The binder covers a partly helical, partly looped surface of an IrrE N-terminal-like domain-containing protein from a Vulcanimicrobiota bacterium, where charged side chains border hydrophobic ones. It is a 118-residue nanobody, numbered sequentially rather than by an antibody scheme. All structures and binding changes here are computed predictions, not measurements.

Target: MNLRRAFEMAREFSVRIEHADLGTWGAHELRSEYDPSGPVIRVNQRVIESLRANEAAQFISMAVGHELYHHLEHRGDVDRVADRKARERAADAFALELLNQCHFERNEVEPRSWLTEKGF

Starting nanobody: QVQLQESGGGLVQAGGSLRLSCAASGYTFSTFYMGWYRQAPGKEREFVAAITGSGVANYADSVKGRFTISRDNAKNTVYLQMNSLKPEDTAVYYCAATNLLRPGYRYWGQGTQVTVSS

Structure prediction before any mutation:
């Protein structure tokens, strides 16, 4: 599990990450939000405070990855499909892949590339 | 598989310029987020610049105004124009690629040495 990857990518895209009180869960179902005017990703502090540390870390990483996908849509770096449920599933899939750092076939013969891929 | 080949490194005097190139062998280049990273001896690898398929570039603060990243999608090539070079820019420069449709994996080149003398 790579908790840092979504944060690293957000930094590379110059997207700020903030913790803010976005209200109670369920009223607006706001776990996080993407504001293109920043650009900034806000993660709901109330949700973070309701979780144990390990669960909060995973939640924050997923939220950042999810909203970063919407930043990519906003910029036109990924296609924006018409179906809202499909877009939300794609955002979740994007975030999950960053969190798990899924390795398909990759070149492992490059020692420096390997160290960098491991987050070093 | 994606293969990355850097070129254009070398020795240059402070204040000089170099242009790095990274040729990507592969298809679907337009969905790739391409970037440059550097590592000086005894330091961690650091982000330098990146450019998306749509052409939006982002830079580390230490290189803004001096370095320009660009891409030629027809040639599957990314460039880093480095101007006003300083000795602290001395590092091995690495090209990197991430497919934004499958972002859990990043491809790296072998690196090219840039040395800036006083």
């Amino acid at each position: 599990m790579n908790l840092r990857r979504a944060f690293e990518m957000a930094r590379e895209f110059s997207v700020r990450i903030e913790h803010a009180d976005l209200g109670t869960w369920g009223a607006h179902e706001l776990r996080s939000e993407y504001d293109p005017s920043g650009p900034v990703i806000r993660v709901n502090q109330r949700v973070i405070e309701s979780l144990r540390a390990n669960e909060a870390a995973q939640f924050i990483s997923m939220a950042v990855g999810h909203e970063l996908y919407h930043h990519l849509e906003h910029r036109g770096d990924v296609d924006r499909v018409a179906d809202r449920k499909a877009r939300e599933r794609a955002a979740d899939a994007f975030a999950l892949e960053l969190l798990n750092q899924c390795h398909f076939e990759r070149n492992e013969v490059e020692p420096r590339s390997w160290l960098t891929e491991k987050g070093f | 598989q994606v293969q990355l080949q850097e070129s254009g490194g070398g020795l240059v005097q402070a204040g000089g310029s170099l242009r790095l190139s990274c040729a990507a062998s592969g298809y679907t280049f337009s969905t790739f987020y391409m970037g440059w990273y550097r590592q000086a001896p005894g330091k961690e690898r650091e982000f330098v610049a990146a450019i998306t398929g749509s052409g939006v570039a982002n830079y580390a603060d230490s290189v803004k105004g001096r370095f320009t990243i660009s891409r030629d999608n027809a040639k599957n090539t990314v460039y880093l124009q480095m101007n006003s070079l300083k000795p602290e820019d001395t590092a091995v420069y690495y090209c990197a690629a991430t497919n934004l449709l499958r972002p859990g994996y990043r491809y790296w080149g072998q690196g090219t040495q840039v040395t800036v003398s006083s």

Initially, the binder's Tyr33 in CDR1 and framework Tyr37 and Phe47 gather around target Glu12. CDR2 meets target Phe13, Arg75 and Asp77, while CDR3 reaches target Leu72, Phe94, Glu97 and Leu98.

## Round 1: G53S, L101Y

The binder bearing G53S and L101Y is predicted to engage the target far less tightly than the starting design. Its Gly53 (CDR2) and Leu101 (CDR3) only graze target Asp77 and Glu97, respectively. The variant has no reliable pose, and such marginal contacts do not explain why.

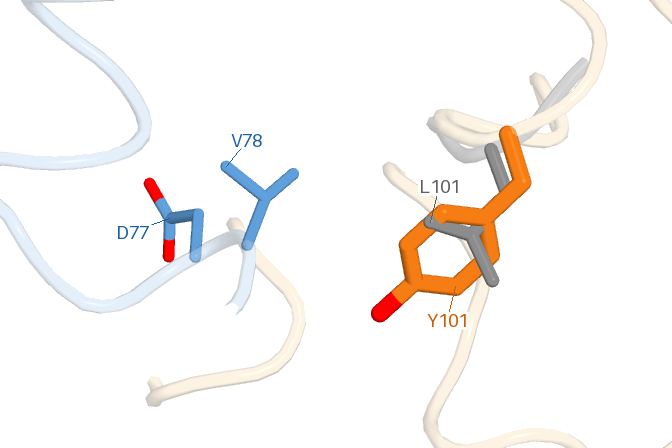
L101Y overlaid on the earlier pose near target Asp77 and Val78, with the old side chain gray, the new one orange and target residues blue. Throughout, dashed lines are the polar contacts of just the one model drawn; some don't hold up in repeat predictions, and the text doesn't count them.

## Round 2: Y33R, G53E, G104M

When Y33R, G53E and G104M are introduced, predicted binding declines sharply. The binder's Tyr33 hydrogen-bonds to target Glu12 and packs against Glu12 and Phe13, while Gly104 in CDR3 skims target Glu97. No dependable complex emerges. Losing the ring may matter, as may placing glutamate beside target Asp77.

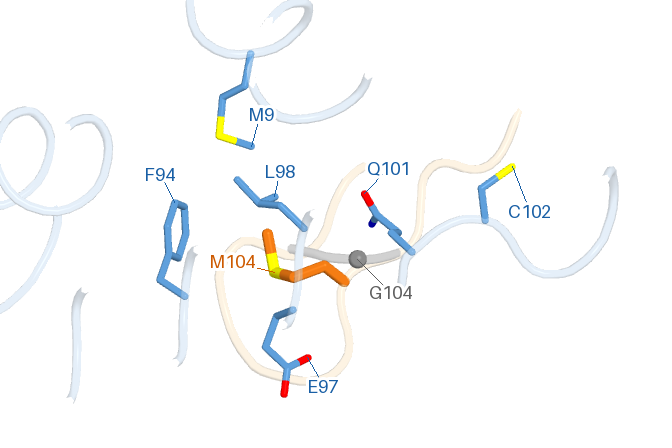
G104M near target Phe94, Glu97, Leu98 and Gln101.

## Round 3: Y33L, T98D

Together, Y33L and T98D are predicted to reduce affinity greatly, leaving the pose uncertain. Leucine cannot reproduce the binder's Tyr33 hydrogen bond to target Glu12. Aspartate also adds charge in CDR3, where Thr98 only brushes target Arg5 and Met9, so either mutation could be responsible.

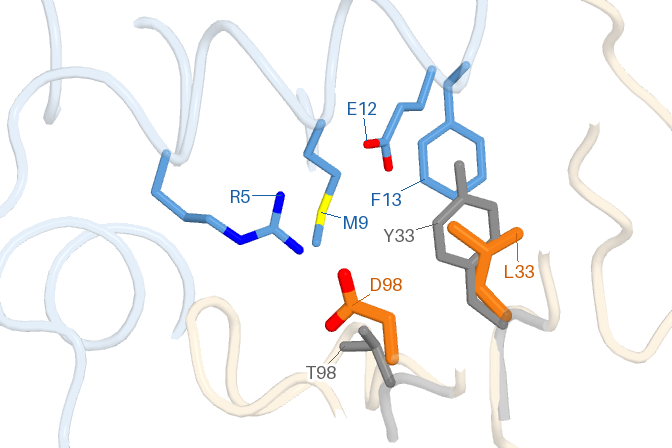
Y33L and T98D overlaid on the earlier pose near target Arg5, Met9, Glu12 and Phe13.

## Round 4: R102I, Y105L

The binder bearing R102I and Y105L is expected to bind much less tightly and cannot be placed with confidence. In CDR3, Arg102 lies at the edge of target Glu97, and Tyr105 beside target Cys102 and His103. Lost charge attraction may contribute, but these faint contacts explain little.

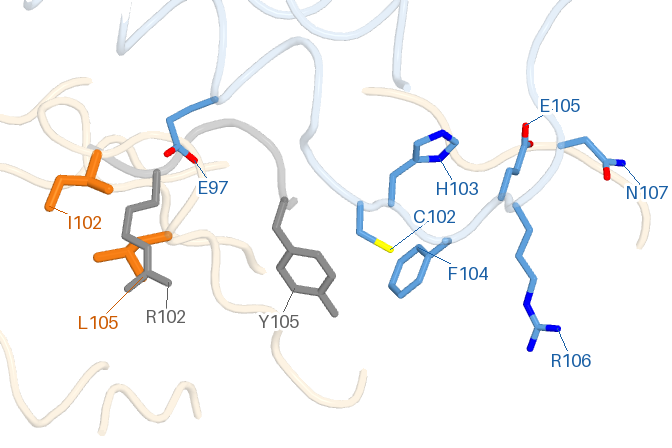
R102I and Y105L near target Glu97, Cys102 and His103.

## Round 5: P103I, Y105N

With P103I and Y105N, modelled binding falls steeply and no convincing pose remains. The binder's Pro103 rests against target Phe94, Glu97 and Leu98. Isoleucine is also hydrophobic but lacks proline's backbone constraint, which may shape CDR3. The effect of Asn105 cannot be separated.

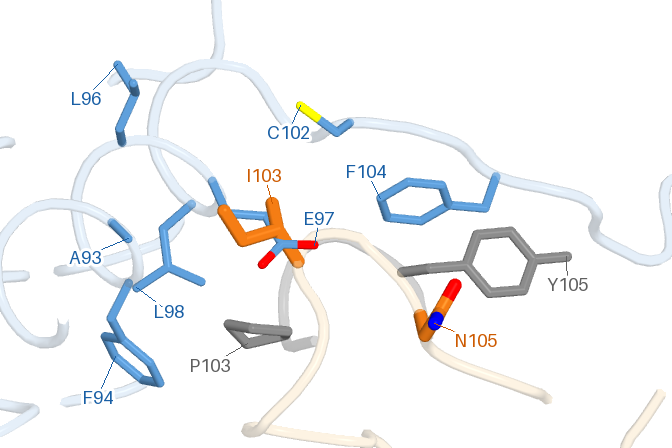
P103I and Y105N overlaid on the earlier pose near target Phe94, Glu97, Leu98 and Cys102.

## Round 6: Y33F, T98D, G104L

The combination of Y33F, T98D and G104L is strongly affinity-reducing in the prediction, with no settled pose. Phenylalanine keeps the binder's ring but removes the hydroxyl that bonds to target Glu12. That suggests a role for the hydroxyl, although the added charge and bulk in CDR3 confound the comparison.

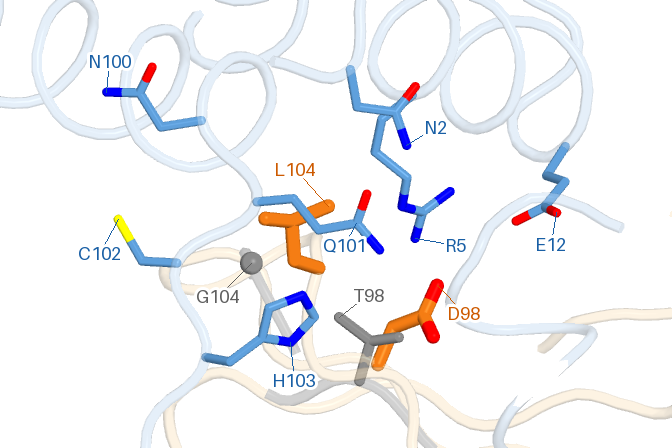
G104L and T98D overlaid on the earlier pose near target Arg5, Gln101 and His103.

## Round 7: N58R, P103V

The binder bearing N58R and P103V is predicted to hold the target far more weakly, and its placement is unresolved. Its Asn58 in CDR2 packs against target Phe13, where a long cation may fit poorly. Valine, like isoleucine, gives up the proline ring facing target Phe94 and Leu98.

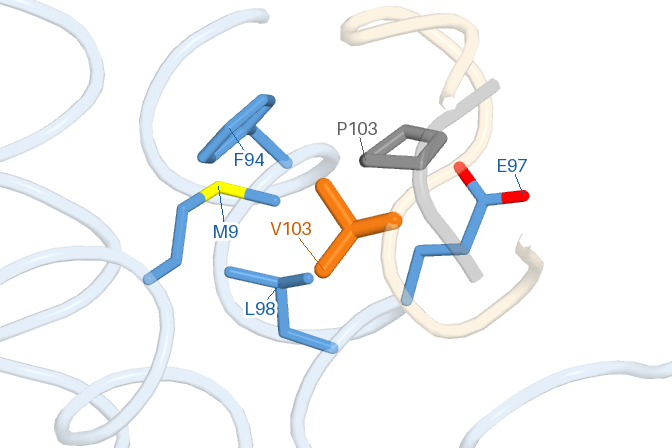
P103V overlaid on the earlier pose near target Phe94, Glu97 and Leu98.

## Round 8: L101R, R106N

When L101R and R106N enter CDR3, predicted binding improves greatly, making this the best design so far. The binder's Arg106 formed a salt bridge with target Glu12 but sat close to target Arg5. Asn106 instead hydrogen-bonds to target Gln101, plausibly relieving repulsion. The binder's Arg101 only brushes target Asp79 and Glu97.

The pose also shifts. The binder's Leu100 moves from target Leu72 to Met9, its Pro103 backbone bonds to target Gln101, and framework Trp108 meets target Phe104. Both mutations are carried forward.

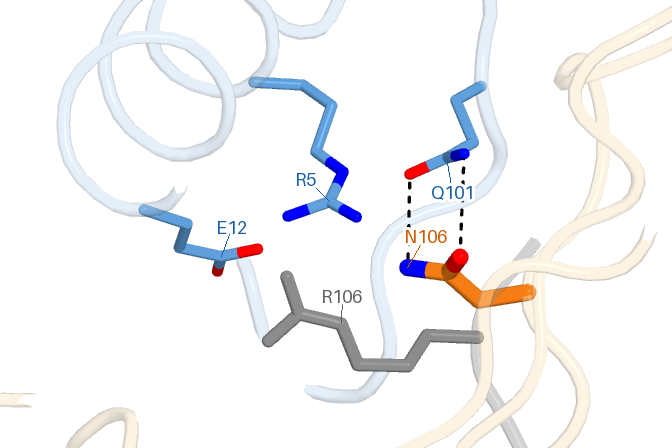
R106N near target Arg5, Glu12 and Gln101.

## Round 9: T52R, T98W, G104H

Relative to the best design so far, T52R, T98W and G104H are predicted to reduce affinity greatly. In CDR2, Thr52 packs against target Phe13 and hydrogen-bonds to Asp77. Arg52 gains a salt bridge with that aspartate but approaches the like charge of target Arg75. The binder's Trp98 packs against target Arg5, Met9, Leu98 and Gln101, and its His104 bonds to Glu97.

The pose shifts, however, costing the binder's Val56 its packing on target Arg75 and its Arg102 a salt bridge with Glu97. The larger side chains may displace as much as they add.

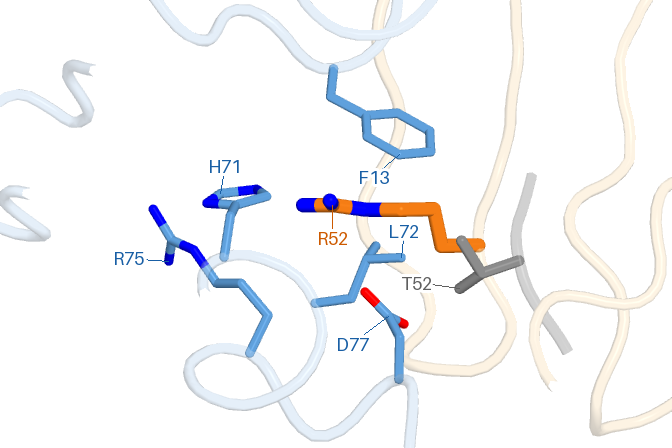
T52R near target Phe13, His71, Arg75 and Asp77.

## Round 10: T52R, S54A, Y105W

The binder bearing T52R, S54A and Y105W is expected to bind far less tightly, with no trustworthy pose. Its Thr52 and Ser54 hydroxyls both bond to target Asp77, and removing them may unsettle CDR2. Tryptophan also enlarges the binder's Tyr105, which now packs against target Cys102.

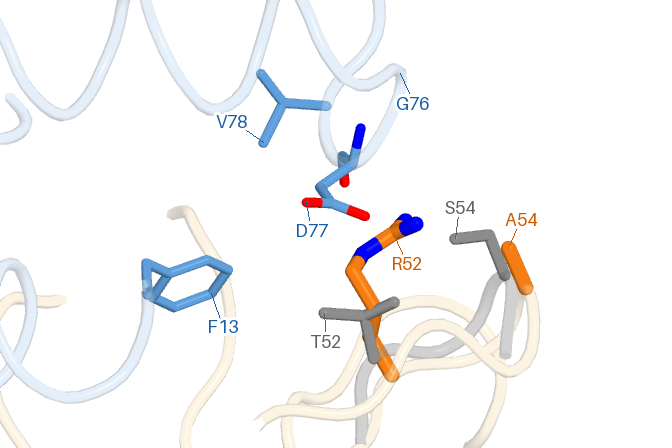
T52R and S54A overlaid on the earlier pose near target Phe13 and Asp77.

## Round 11: N58D, R102H

When N58D and R102H are introduced, computed binding drops sharply and the complex is poorly defined. The binder's Asn58 packs against target Glu12 and Phe13, so aspartate would bring like charges together. Histidine, being shorter and mostly neutral, probably cannot maintain Arg102's salt bridge with target Glu97.

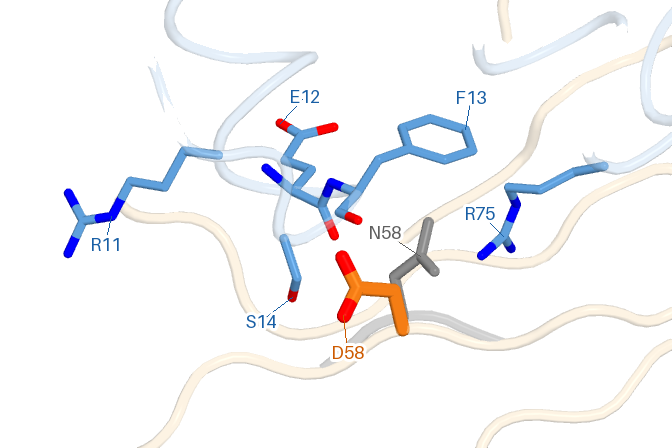
N58D overlaid on the earlier pose near target Glu12, Phe13 and Arg75.

## Round 12: V56N, G104D

The pairing of V56N and G104D is predicted to enhance affinity and becomes the best design so far. In CDR2, Asn56 retains valine's packing on target Arg75 and adds a hydrogen bond to Asp77, an amide plausibly suiting this polar patch. The binder's Asp104 exchanges glycine's backbone bond to target Glu97 for one to the Cys102 backbone, which the binder's Asn106 also joins. Its Thr98 gains a bond to target Arg5, and its Leu100 returns to target Leu72. Neither mutation can take sole credit.

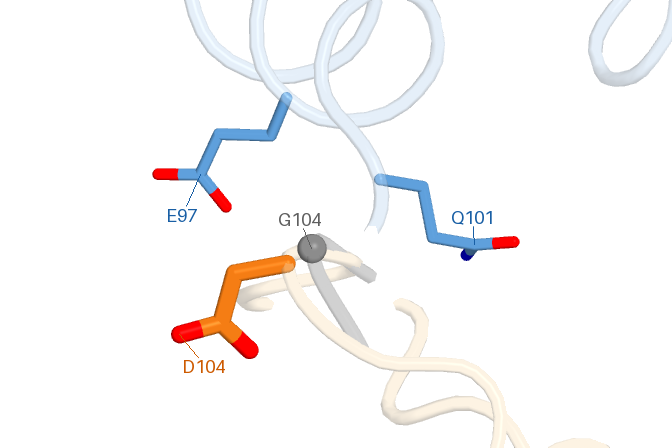
G104D near target Glu97 and Gln101.

## Round 13: T52R, N56Y

The binder bearing T52R and N56Y is predicted to engage far less tightly than the best design so far. Its Thr52 and Asn56 both hydrogen-bond to target Asp77, and bulkier replacements may crowd that site. No credible pose is available to check this.

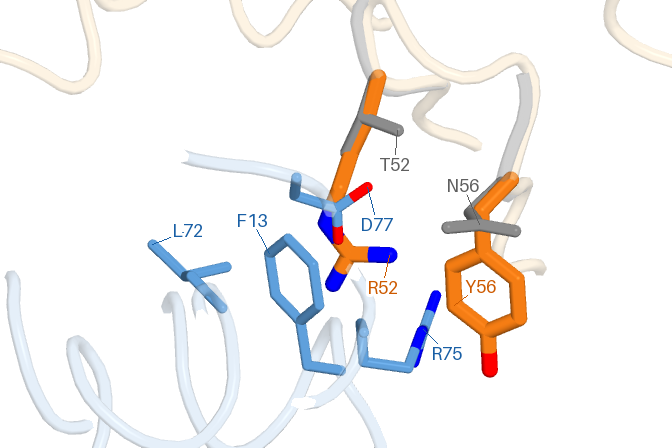
T52R and N56Y overlaid on the earlier pose near target Phe13, Arg75 and Asp77.

## Round 14: Y33L, Y105G

With Y33L and Y105G, predicted binding declines steeply. The binder's Leu33 still packs against target Met9 and Phe13 but loses the hydrogen bond to Glu12. Its Gly105 gives up packing on target Cys102 and only grazes Gln101. Despite new packing elsewhere, the binder's Asn56 and Asp104 lose their bonds to target Asp77 and Cys102, respectively. Hydrophobic contact seems a poor substitute for these polar interactions.

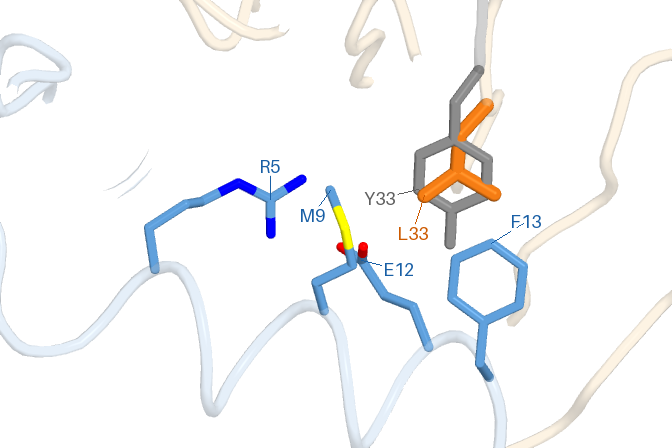
Y33L near target Met9, Glu12 and Phe13.

## Round 15: T98K, L100K, P103R

The triple mutation T98K, L100K and P103R is modelled as strongly affinity-reducing and yields no assured pose. Lysine replaces the binder's Thr98, which bonds to the positively charged target Arg5. The other cations replace residues packed against target Leu72, Phe94 and Leu98. Repulsion and buried charge are both plausible costs.

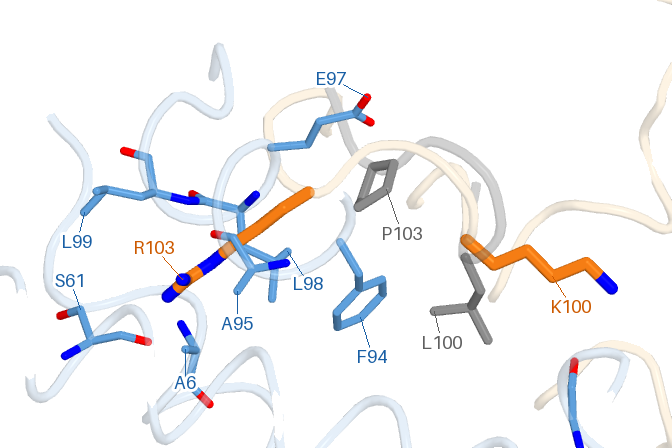
P103R and L100K overlaid on the earlier pose near target Phe94, Glu97 and Leu98.

## Round 16: R101Y, D104S, Y105E

The binder bearing R101Y, D104S and Y105E is predicted to engage more tightly than the best design so far, and replaces it. Its Arg101 had come to form a salt bridge with target Asp79, whereas Tyr101 packs on Val78 and bonds to the Asp79 backbone. Tyrosine here also appeared in round 1, so that loss probably reflects G53S or the different background.

The binder's Ser104 hydrogen-bonds to target Glu97 and packs against Asn100, a neutral hydroxyl plausibly suiting the acidic neighbor better than aspartate. Its Glu105 makes no lasting contact. The backbone bonds to target Cys102 disappear, while framework Tyr37 gains a bond to target Arg5, and framework Arg45 and Tyr94 pack on target Phe104.

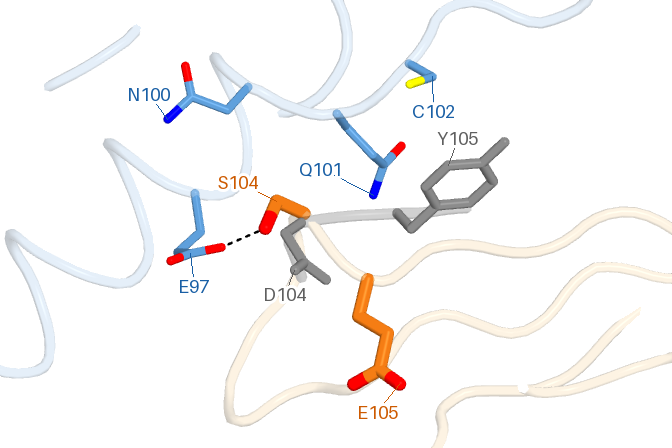
D104S and Y105E near target Glu97, Asn100, Gln101 and Cys102.

## The resulting design

The best design overall carries V56N, L101Y, G104S, Y105E and R106N. Its modelled interface is confident, and its predicted binding far exceeds that of the start.

Final nanobody: QVQLQESGGGLVQAGGSLRLSCAASGYTFSTFYMGWYRQAPGKEREFVAAITGSGNANYADSVKGRFTISRDNAKNTVYLQMNSLKPEDTAVYYCAATNLYRPSENYWGQGTQVTVSS

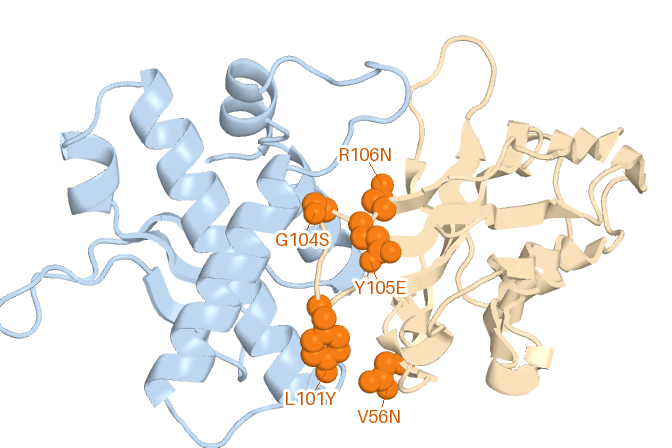
The final complex, with the target pale blue, the binder pale orange and side chains that differ from the start as orange spheres.

Because mutations always came in groups, individual preferences remain inferences. The predictions favor binder tyrosines at 33 and 37 bonding to target Glu12, with Tyr33 also covering Met9 and Phe13. Around target Phe13, Arg75 and Asp77, they favor compact, neutral hydrogen-bonding residues in CDR2: Thr52, Ser54, Asn56 and Asn58.

In CDR3, they favor Leu100 and Tyr101 against target Val78, Pro103 against target Phe94 and Leu98, a small polar residue at 104 beside target Glu97, and neutral Asn106 against target Gln101. Framework side chains cover target Phe104, while binder position 105 need not touch the target. The changes to avoid on the binder are replacing Tyr33 or Pro103, placing arginine at 52, adding bulk at 104, and introducing charge at 58 or 98.